# A minibinder for an IstB-like ATP-binding protein

The starting design is a 63-residue minibinder that lays two strands and a helix against its target, an IstB-like ATP-binding family protein from Bacillales. All structures and outcomes described here are computed, and none has been measured.

Target sequence: MKERIHEYCHRLHLPVMAERWSAMAEYAATHNIPYSEFLFRLLEAEIVEKQARSIQTLIKLSKLPYRKTIDTFDFAAQPSVDERRIRELLTLSFIDQKENIRFLGPPGIGKTHLGISIGMEAIVRGYKTYFITAHDLVTQLRRADQEGKLEKSFVCL

Starting binder: QPPDIRVIMFPDDEDEEKLPFLTFMPPGEDDDFDDDDDEDEFEEIEFLFREAAYEDYLEYLNQ

This is the structural model for those sequences.
């Protein structure tokens, strides 16, 4: 039976359950854990690992130049930055409202930190996210034009 | 139909060529980006991301 459970877990892409079910079953037996809680704990462990793996893939594909979160931003050091507005953007509601956003303000106030923090929040929530500079954007579009790929998406420059 | 892609731009008056963009697409119903095959799918989405960023960039330049 143990070998069948292991095989079925791998066929169903449940590697965390395959690794942990036996130890969890022993724990449940000694602590009188209800069957529903036993199942829940195994499923939760699997979901947490799948989410962590998905987040790492989304980070890799995003091309973010570095990792920053809002928790490391010092709003007190930057009083011109409206914390309430930033927190509203962190809800990602601008996407549902079909809004594009422009950060306005002098250099050095933390615009890129704030933008990357919003990017990281989006990734944690499962959004596909992509970072590019205007220079790289123009370079990539020029290469696509030379290879005949622009007919998919763009009017000629 | 194209997915709903939104853009954040961080204008820098000193150097418009270094102007960064972040683009966002909400997750689909069956999105599962924990497999090795996801790179090919994301490459097609990258093209859509660049298109959305470029459209916003042109609007910025024509302000």
């Amino acid at each position: 039976m143990k070998e069948r459970i292991h095989e079925y877990c791998h066929r169903l892409h449940l590697p965390v359950m395959a690794e942990r079910w036996s130890a969890m079953a022993e724990y449940a037996a000694t602590h009188n854990i209800p069957y529903s809680e036993f199942l829940f704990r195994l499923l939760e462990a699997e979901i947490v690992e799948k989410q962590a793996r998905s987040i790492q893939t989304l980070i890799k594909l995003s091309k973010l130049p570095y990792r920053k979160t809002i928790d490391t931003f010092d709003f007190a050091a930057q009083p011109s930055v409206d914390e309430r507005r930033i927190r509203e953007l962190l809800t990602l509601s601008f996407i549902d409202q079909k809004e594009n956003i422009r950060f306005l303000g002098p250099p050095g106030i933390g615009k890129t930190h704030l933008g990357i923090s919003i990017g990281m929040e989006a990734i944690v929530r499962g959004y596909k996210t992509y970072f590019i500079t205007a220079h790289d954007l123009v370079t990539q579009l020029r290469r696509a034009d030379q290879e005949g790929k622009l007919e998919k998406s763009f009017v000629c420059l | 139909q194209p997915p709903d892609i939104r853009v954040i731009m961080f204008p820098d008056d000193e150097d418009e060529e270094k102007l960064p963009f972040l683009t966002f697409m909400p997750p689909g119903e069956d999105d599962d980006f924990d497999d090795d095959d996801d790179e090919d799918e994301f490459e097609e989405i990258e093209f859509l991301f660049r298109e959305a960023a470029y459209e916003d960039y042109l609007e910025y330049l024509n302000q």

The binder's first strand pairs through its backbone with target I101 and F103, and its second with target K128, Y130 and I132. Its helix covers target Y130, L137 and L141 and forms salt bridges with target R102. Each variant is compared with the template, the best design up to that point. Mutations always refer to the binder.

## The N-terminal loop and the helix

Engineered into the starting design, D4N tightens predicted binding. The aspartate only grazes target I95 and K98, whereas the asparagine hydrogen-bonds to the backbone of target I95. An amide can donate a hydrogen bond where a carboxylate cannot, which probably explains the gain. This variant becomes the template.

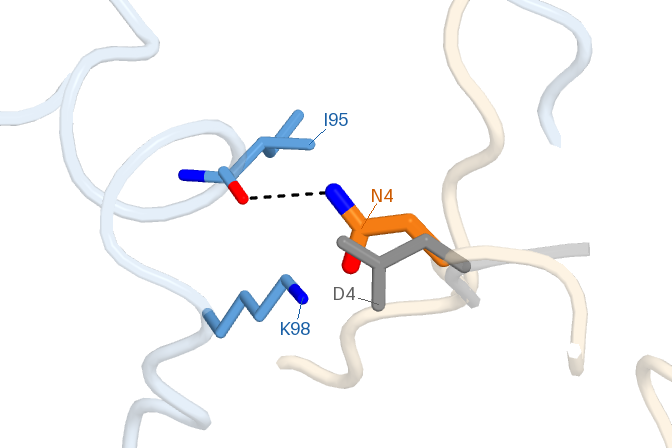
D4N beside target I95 and K98, with the old side chain gray, the new one orange and target residues blue. Only one of the repeated predictions is pictured each time, with dashes for its possible hydrogen bonds; the text goes by what most predictions agree on, which may be fewer bonds.

For E46M, the prediction is no real change in binding. Both side chains rest against target Y130 from the helix, suggesting that this contact does not require a charge. The template keeps E46.

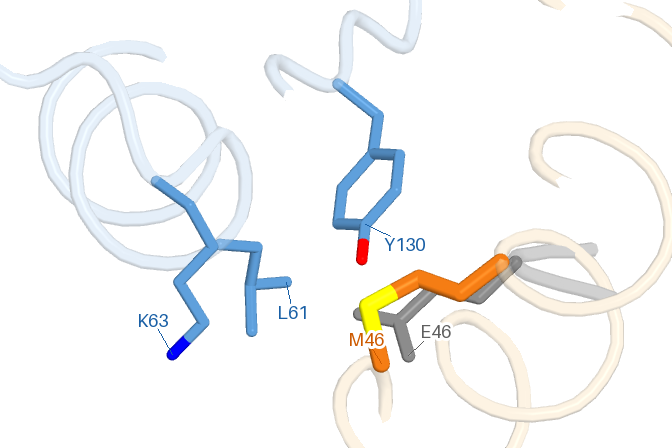
E46M with target L61, K63 and Y130.

## The strands and the helix face

Compared with the template, the combination of M25W, P27F, F49M and Q63I is predicted to bind more weakly. W25 preserves the strand's contacts with target K128. However, F27 loses the proline's fit against target G126 and Y127, M49 trades target K128 for T129, and I63 gives up a hydrogen bond to target R102. Binder P26 also loses its packing. A less snug loop after the second strand may contribute, but no mutation is isolated, and none is kept.

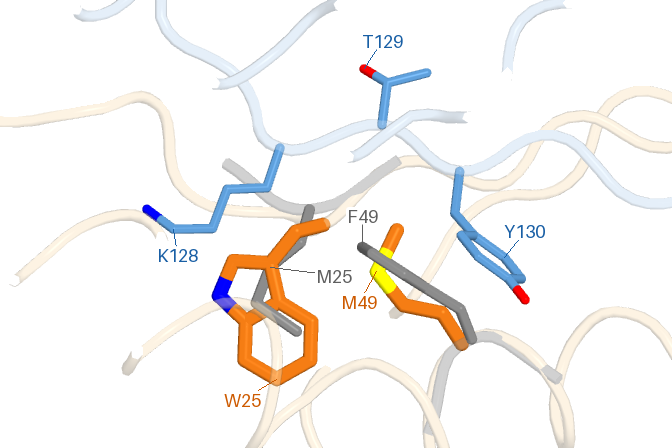
F49M and M25W with target K128, T129 and Y130.

Introduced together, F21Y, F42M, F49S and Y60H give a computed affinity that is severely compromised. Y21 keeps its backbone pairing but no longer packs on target A134. M42 and S49 both lose target K128, while position 60 remains marginal to target R102. Removing the aromatic rings that flank the target lysine is a plausible cause, though it cannot be separated from the other changes. The template stands.

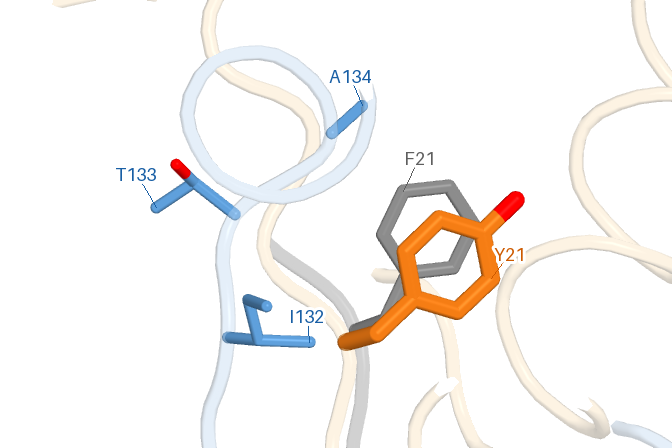
F21Y with target I132, T133 and A134.

Built into the template, R6Y, M9W, R50E and E59D greatly loosen predicted binding. The complex has no reliable modelled arrangement, so the new contacts are unknown. In the template, R6 hydrogen-bonds to the backbone of target K98, M9 pairs with target I101 and F103, R50 hydrogen-bonds to target Y130 and Q140, and E59 forms a salt bridge with target R102. Both the first strand and the helix are thus altered at once, and the set is discarded.

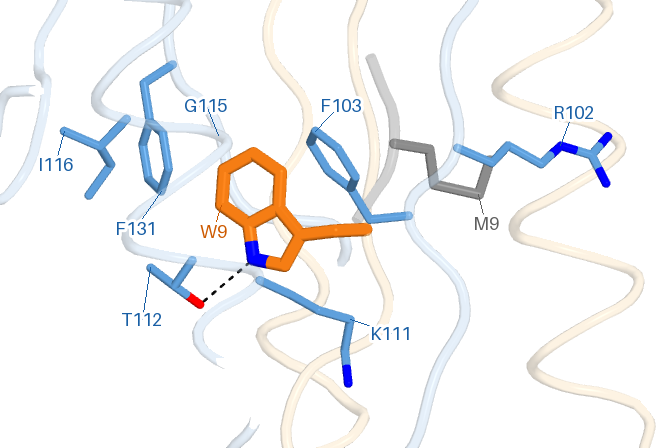
M9W with nearby target residues, including R102, F103 and K111.

For Y54L, the predicted effect on binding is negligible. The smaller helix residue retains target L141 but loses target L137, which binder F21 now touches. This redistribution may offset the missing ring. Y54 stays.

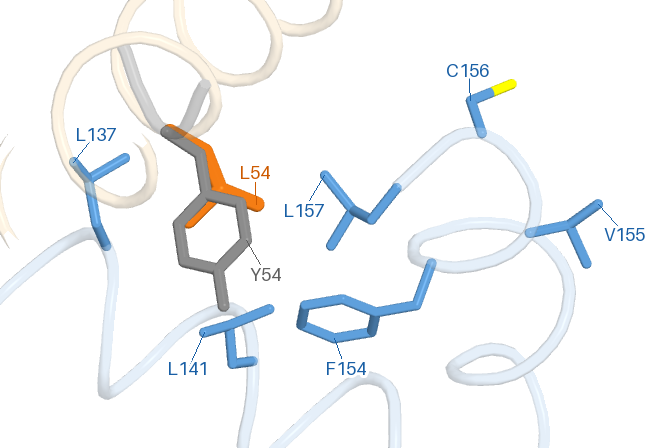
Y54L with target L137, L141, F154 and their neighbours.

Against the template, F21L, F24L, M25L and Q63D together are predicted to be equivalent. L21 keeps the phenylalanine's contacts, L25 keeps only its backbone pairing, and D63 turns a hydrogen bond with target R102 into a salt bridge. L24 retains target I95 and T129 but no longer reaches F94, I118, G119 or A122. The second strand appears to tolerate smaller hydrophobic side chains while its backbone stays paired. The template is unchanged.

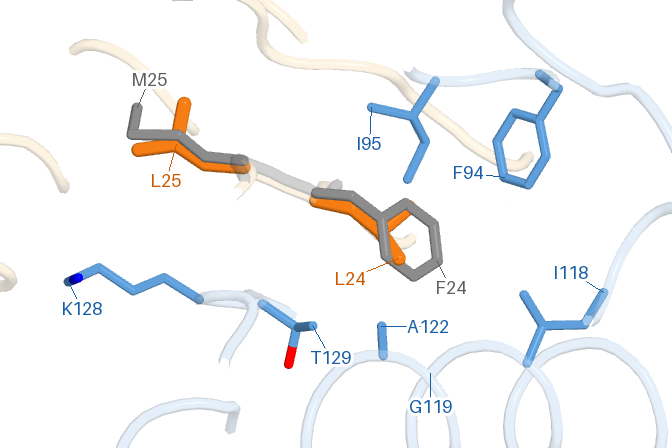
F24L and M25L with target residues including I95, I118, K128 and T129.

Introduced as a set, F10M, F24L, R50L and Y60W give an improved predicted affinity. M10 keeps target F103, K111, T112 and G115 while releasing F131, and L24 again packs only on target I95 and T129. L50 gives up the arginine's hydrogen bonds and lies against target Y130, L137 and L141, a largely nonpolar patch that should suit leucine. W60 packs on target R102 and L104, where the tyrosine scarcely reached R102. Better hydrophobic packing along the helix is a reasonable explanation, but the credit belongs to the group. All four mutations join N4 in the new template.

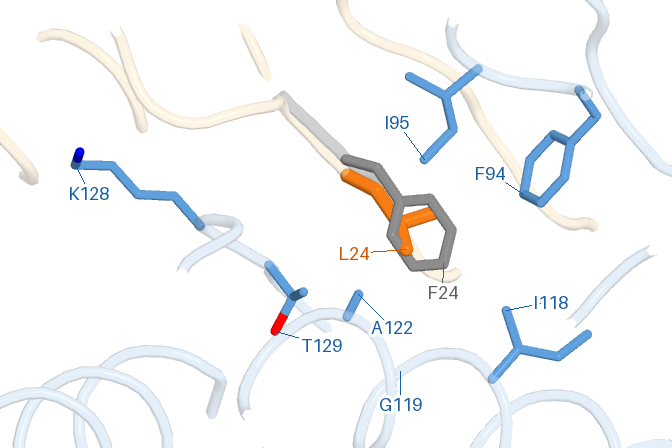
F24L with target residues including F94, I95, I118 and T129.

## The second strand and the surrounding loops

Engineered into this template, L22I preserves predicted binding. The isoleucine keeps target F131 and adds L64, G115 and I116. Elsewhere, binder L50 loses target Y130 and binder E55 loses its salt bridge with target K152, which may cancel any local benefit. L22 is retained.

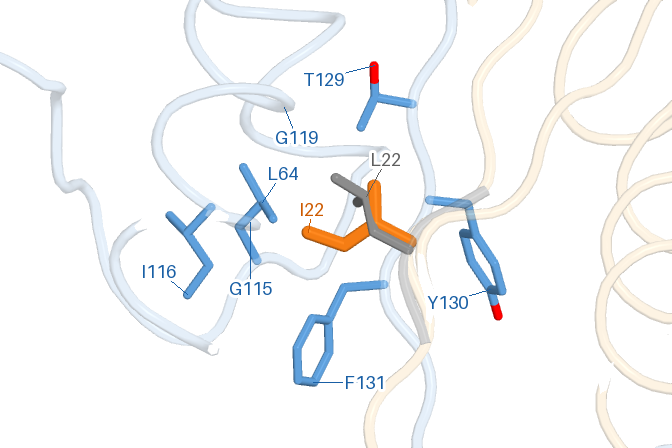
L22I with target residues including L64, G115, I116 and F131.

For N4D, M10F, F47I and L50R together, the prediction is reduced binding. D4 exchanges the hydrogen bond to target I95 for a salt bridge with target K98, F10 loses target T112, and R50 recovers its hydrogen bonds but leaves target L141. I47 makes no lasting contact, whereas the phenylalanine packed on target A144, K149 and L150. The added polar interactions apparently fail to repay the losses, and the variant is dropped.

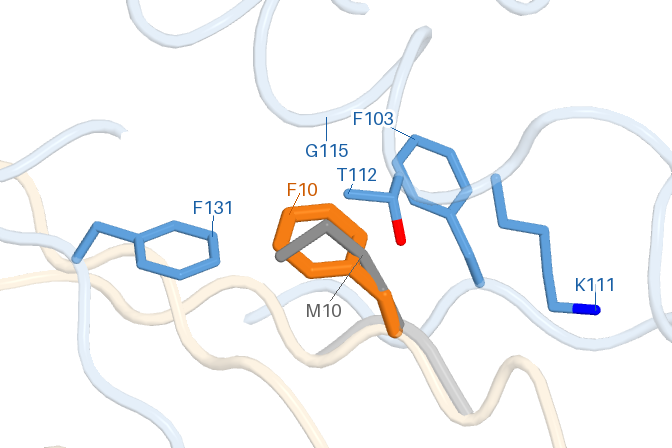
M10F with target F103, K111, T112, G115 and F131.

Compared with the template, P20Y is equivalent in modelled affinity. The larger ring on the second strand keeps target F131 and also reaches T112 and T133. The preceding loop rearranges its backbone hydrogen bonds, gaining target T112 and G108 but losing K111 and H135, so the net result may be an even exchange. P20 remains.

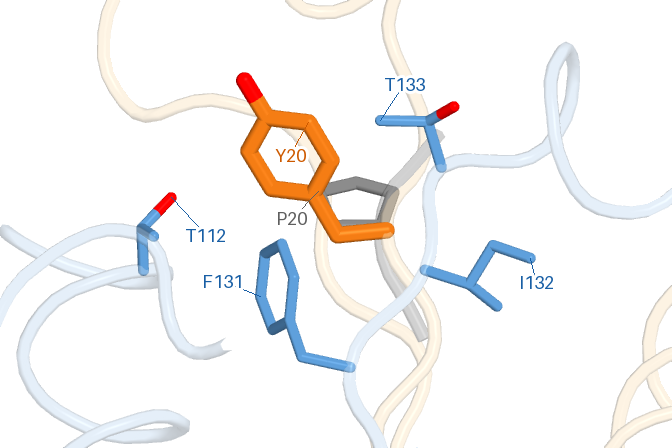
P20Y with target T112, F131, I132 and T133.

Introduced together, M10Q, D13A, F21L and E51Y sharply lower the predicted affinity. Q10 hydrogen-bonds to the backbone of target F103 and G105 but stops packing on F103, T112 and G115. A13 loses target P107, L21 loses target A134 and L137, and Y51 adds target L150. The N-terminal segment also shifts, breaking the hydrogen bonds made by binder N4 and R6. Since F21L appeared in a neutral set earlier, a polar residue at position 10 is a likelier suspect, although it is not tested alone. The template is kept.

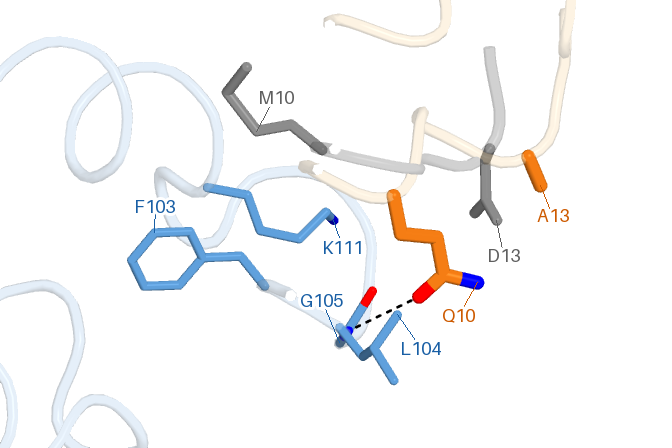
M10Q and D13A with target F103, L104, G105 and K111, showing the old binder superimposed on the new pose.

## The helix and the loops around the first strand

Placed in the template, E51I leaves predicted binding essentially intact. Either helix side chain packs on target F154, and the salt bridge between binder E55 and target K152 is lost. Extra hydrophobicity here seems to bring no net reward, so E51 stays.

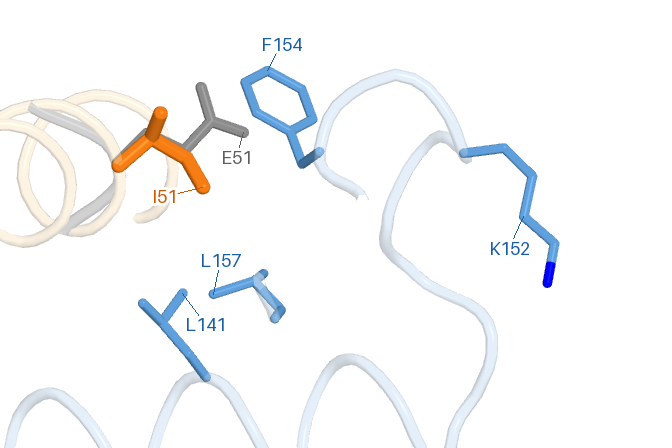
E51I with target L141, K152, F154 and L157.

For D56E, the computed effect on binding is likewise negligible. The longer acid keeps the salt bridge with target R102 and adds a hydrogen bond and packing with target N100. Either acid appears adequate, and D56 is retained.

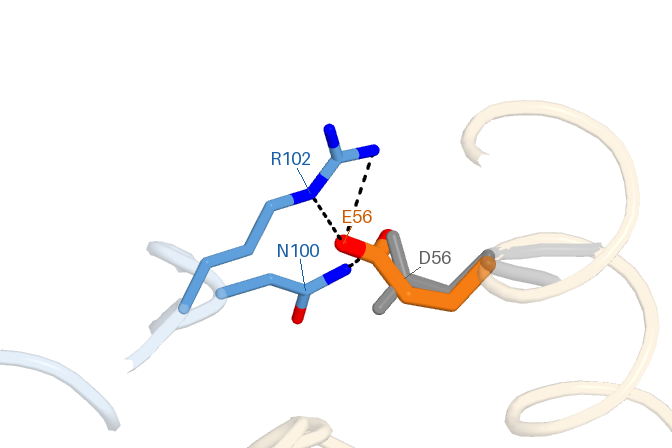
D56E with target N100 and R102.

Against the template, F42Q is predicted to bind about equally well. The glutamine keeps target L61 but loses K128 and Y130, while binder M25 regains packing on target K128. This ring therefore seems dispensable when changed alone. The template keeps F42.

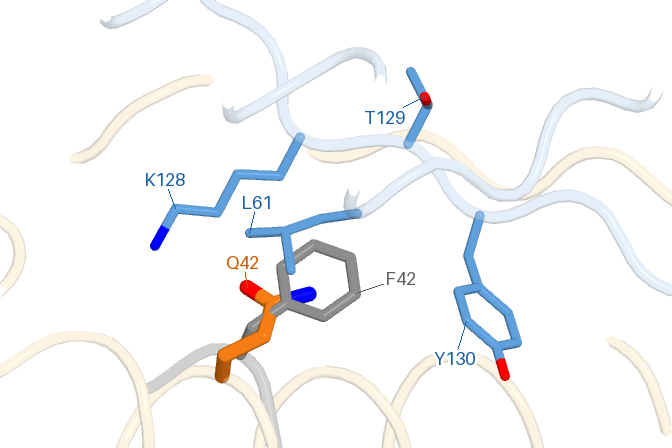
F42Q with target L61, K128, T129 and Y130.

Introduced into the loop after the first strand, P11Y conserves predicted affinity. The proline's backbone hydrogen bond to target K111 gives way to backbone pairing with target F103 and packing on L104. Binder M10 loses target F103, perhaps balancing these gains. P11 stays.

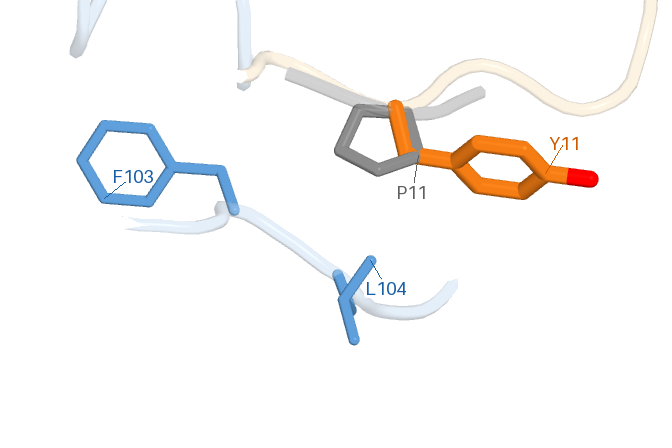
P11Y with target F103 and L104.

Engineered into the template together, N4D, M10F, L19P and L24F greatly loosen predicted binding. D4 loses the hydrogen bond to target I95, F10 loses target T112, and F24 regains its broad contact around target I118 and A122. P19 retains backbone bonding to target A134, but binder E17 loses its backbone bond to target H135. Three of these mutations restore starting residues, and the proline may strain the entry to the second strand. The contacts do not clearly explain so large a drop. The variant is not adopted.

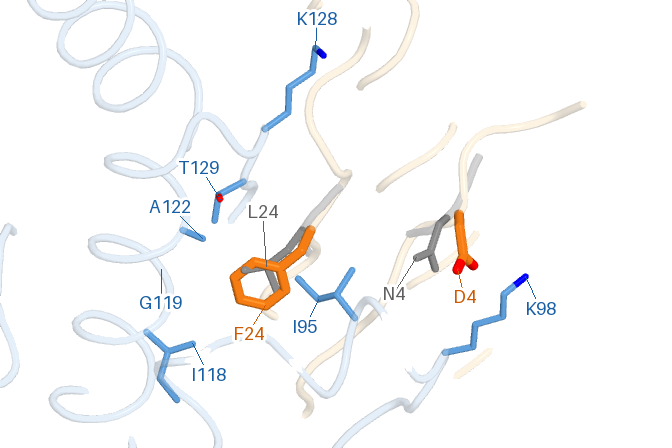
L24F and N4D with target residues including I95, K98, I118 and T129.

## The interface as a whole

The best design carries D4N, F10M, F24L, R50L and Y60W. It is predicted to bind far better than the starting design, with a confidently modelled interface.

Final binder: QPPNIRVIMMPDDEDEEKLPFLTLMPPGEDDDFDDDDDEDEFEEIEFLFLEAAYEDYLEWLNQ

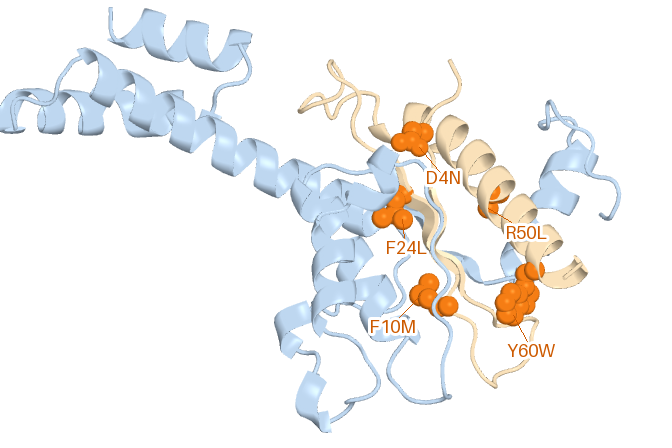
The final complex, with the target pale blue, the binder pale orange and side chains that differ from the start shown as orange spheres.

The predictions favor two strands paired with the target backbone, supported by a helix with a hydrophobic face. At binder position 4, they favor an amide that can bond to target I95, the only gain traced to a single mutation. As a group, they favor methionine at 10 near target F103, leucine at 24 near I95, leucine at 50 against L137 and L141, and tryptophan at 60 against R102 and L104. Acids at binder 56 and 59 complement target R102.

Binder positions 11, 20, 22, 42, 46, 51, 54 and 56 each accept the single substitution tried, without a predicted gain even where contacts are added. The predictions argue for caution in altering R6 and M9 on the first strand, making position 10 polar, replacing P27, F47 or F49, or placing proline at 19. Each of these warnings comes from combined mutations, so it marks a suspect rather than an established cause.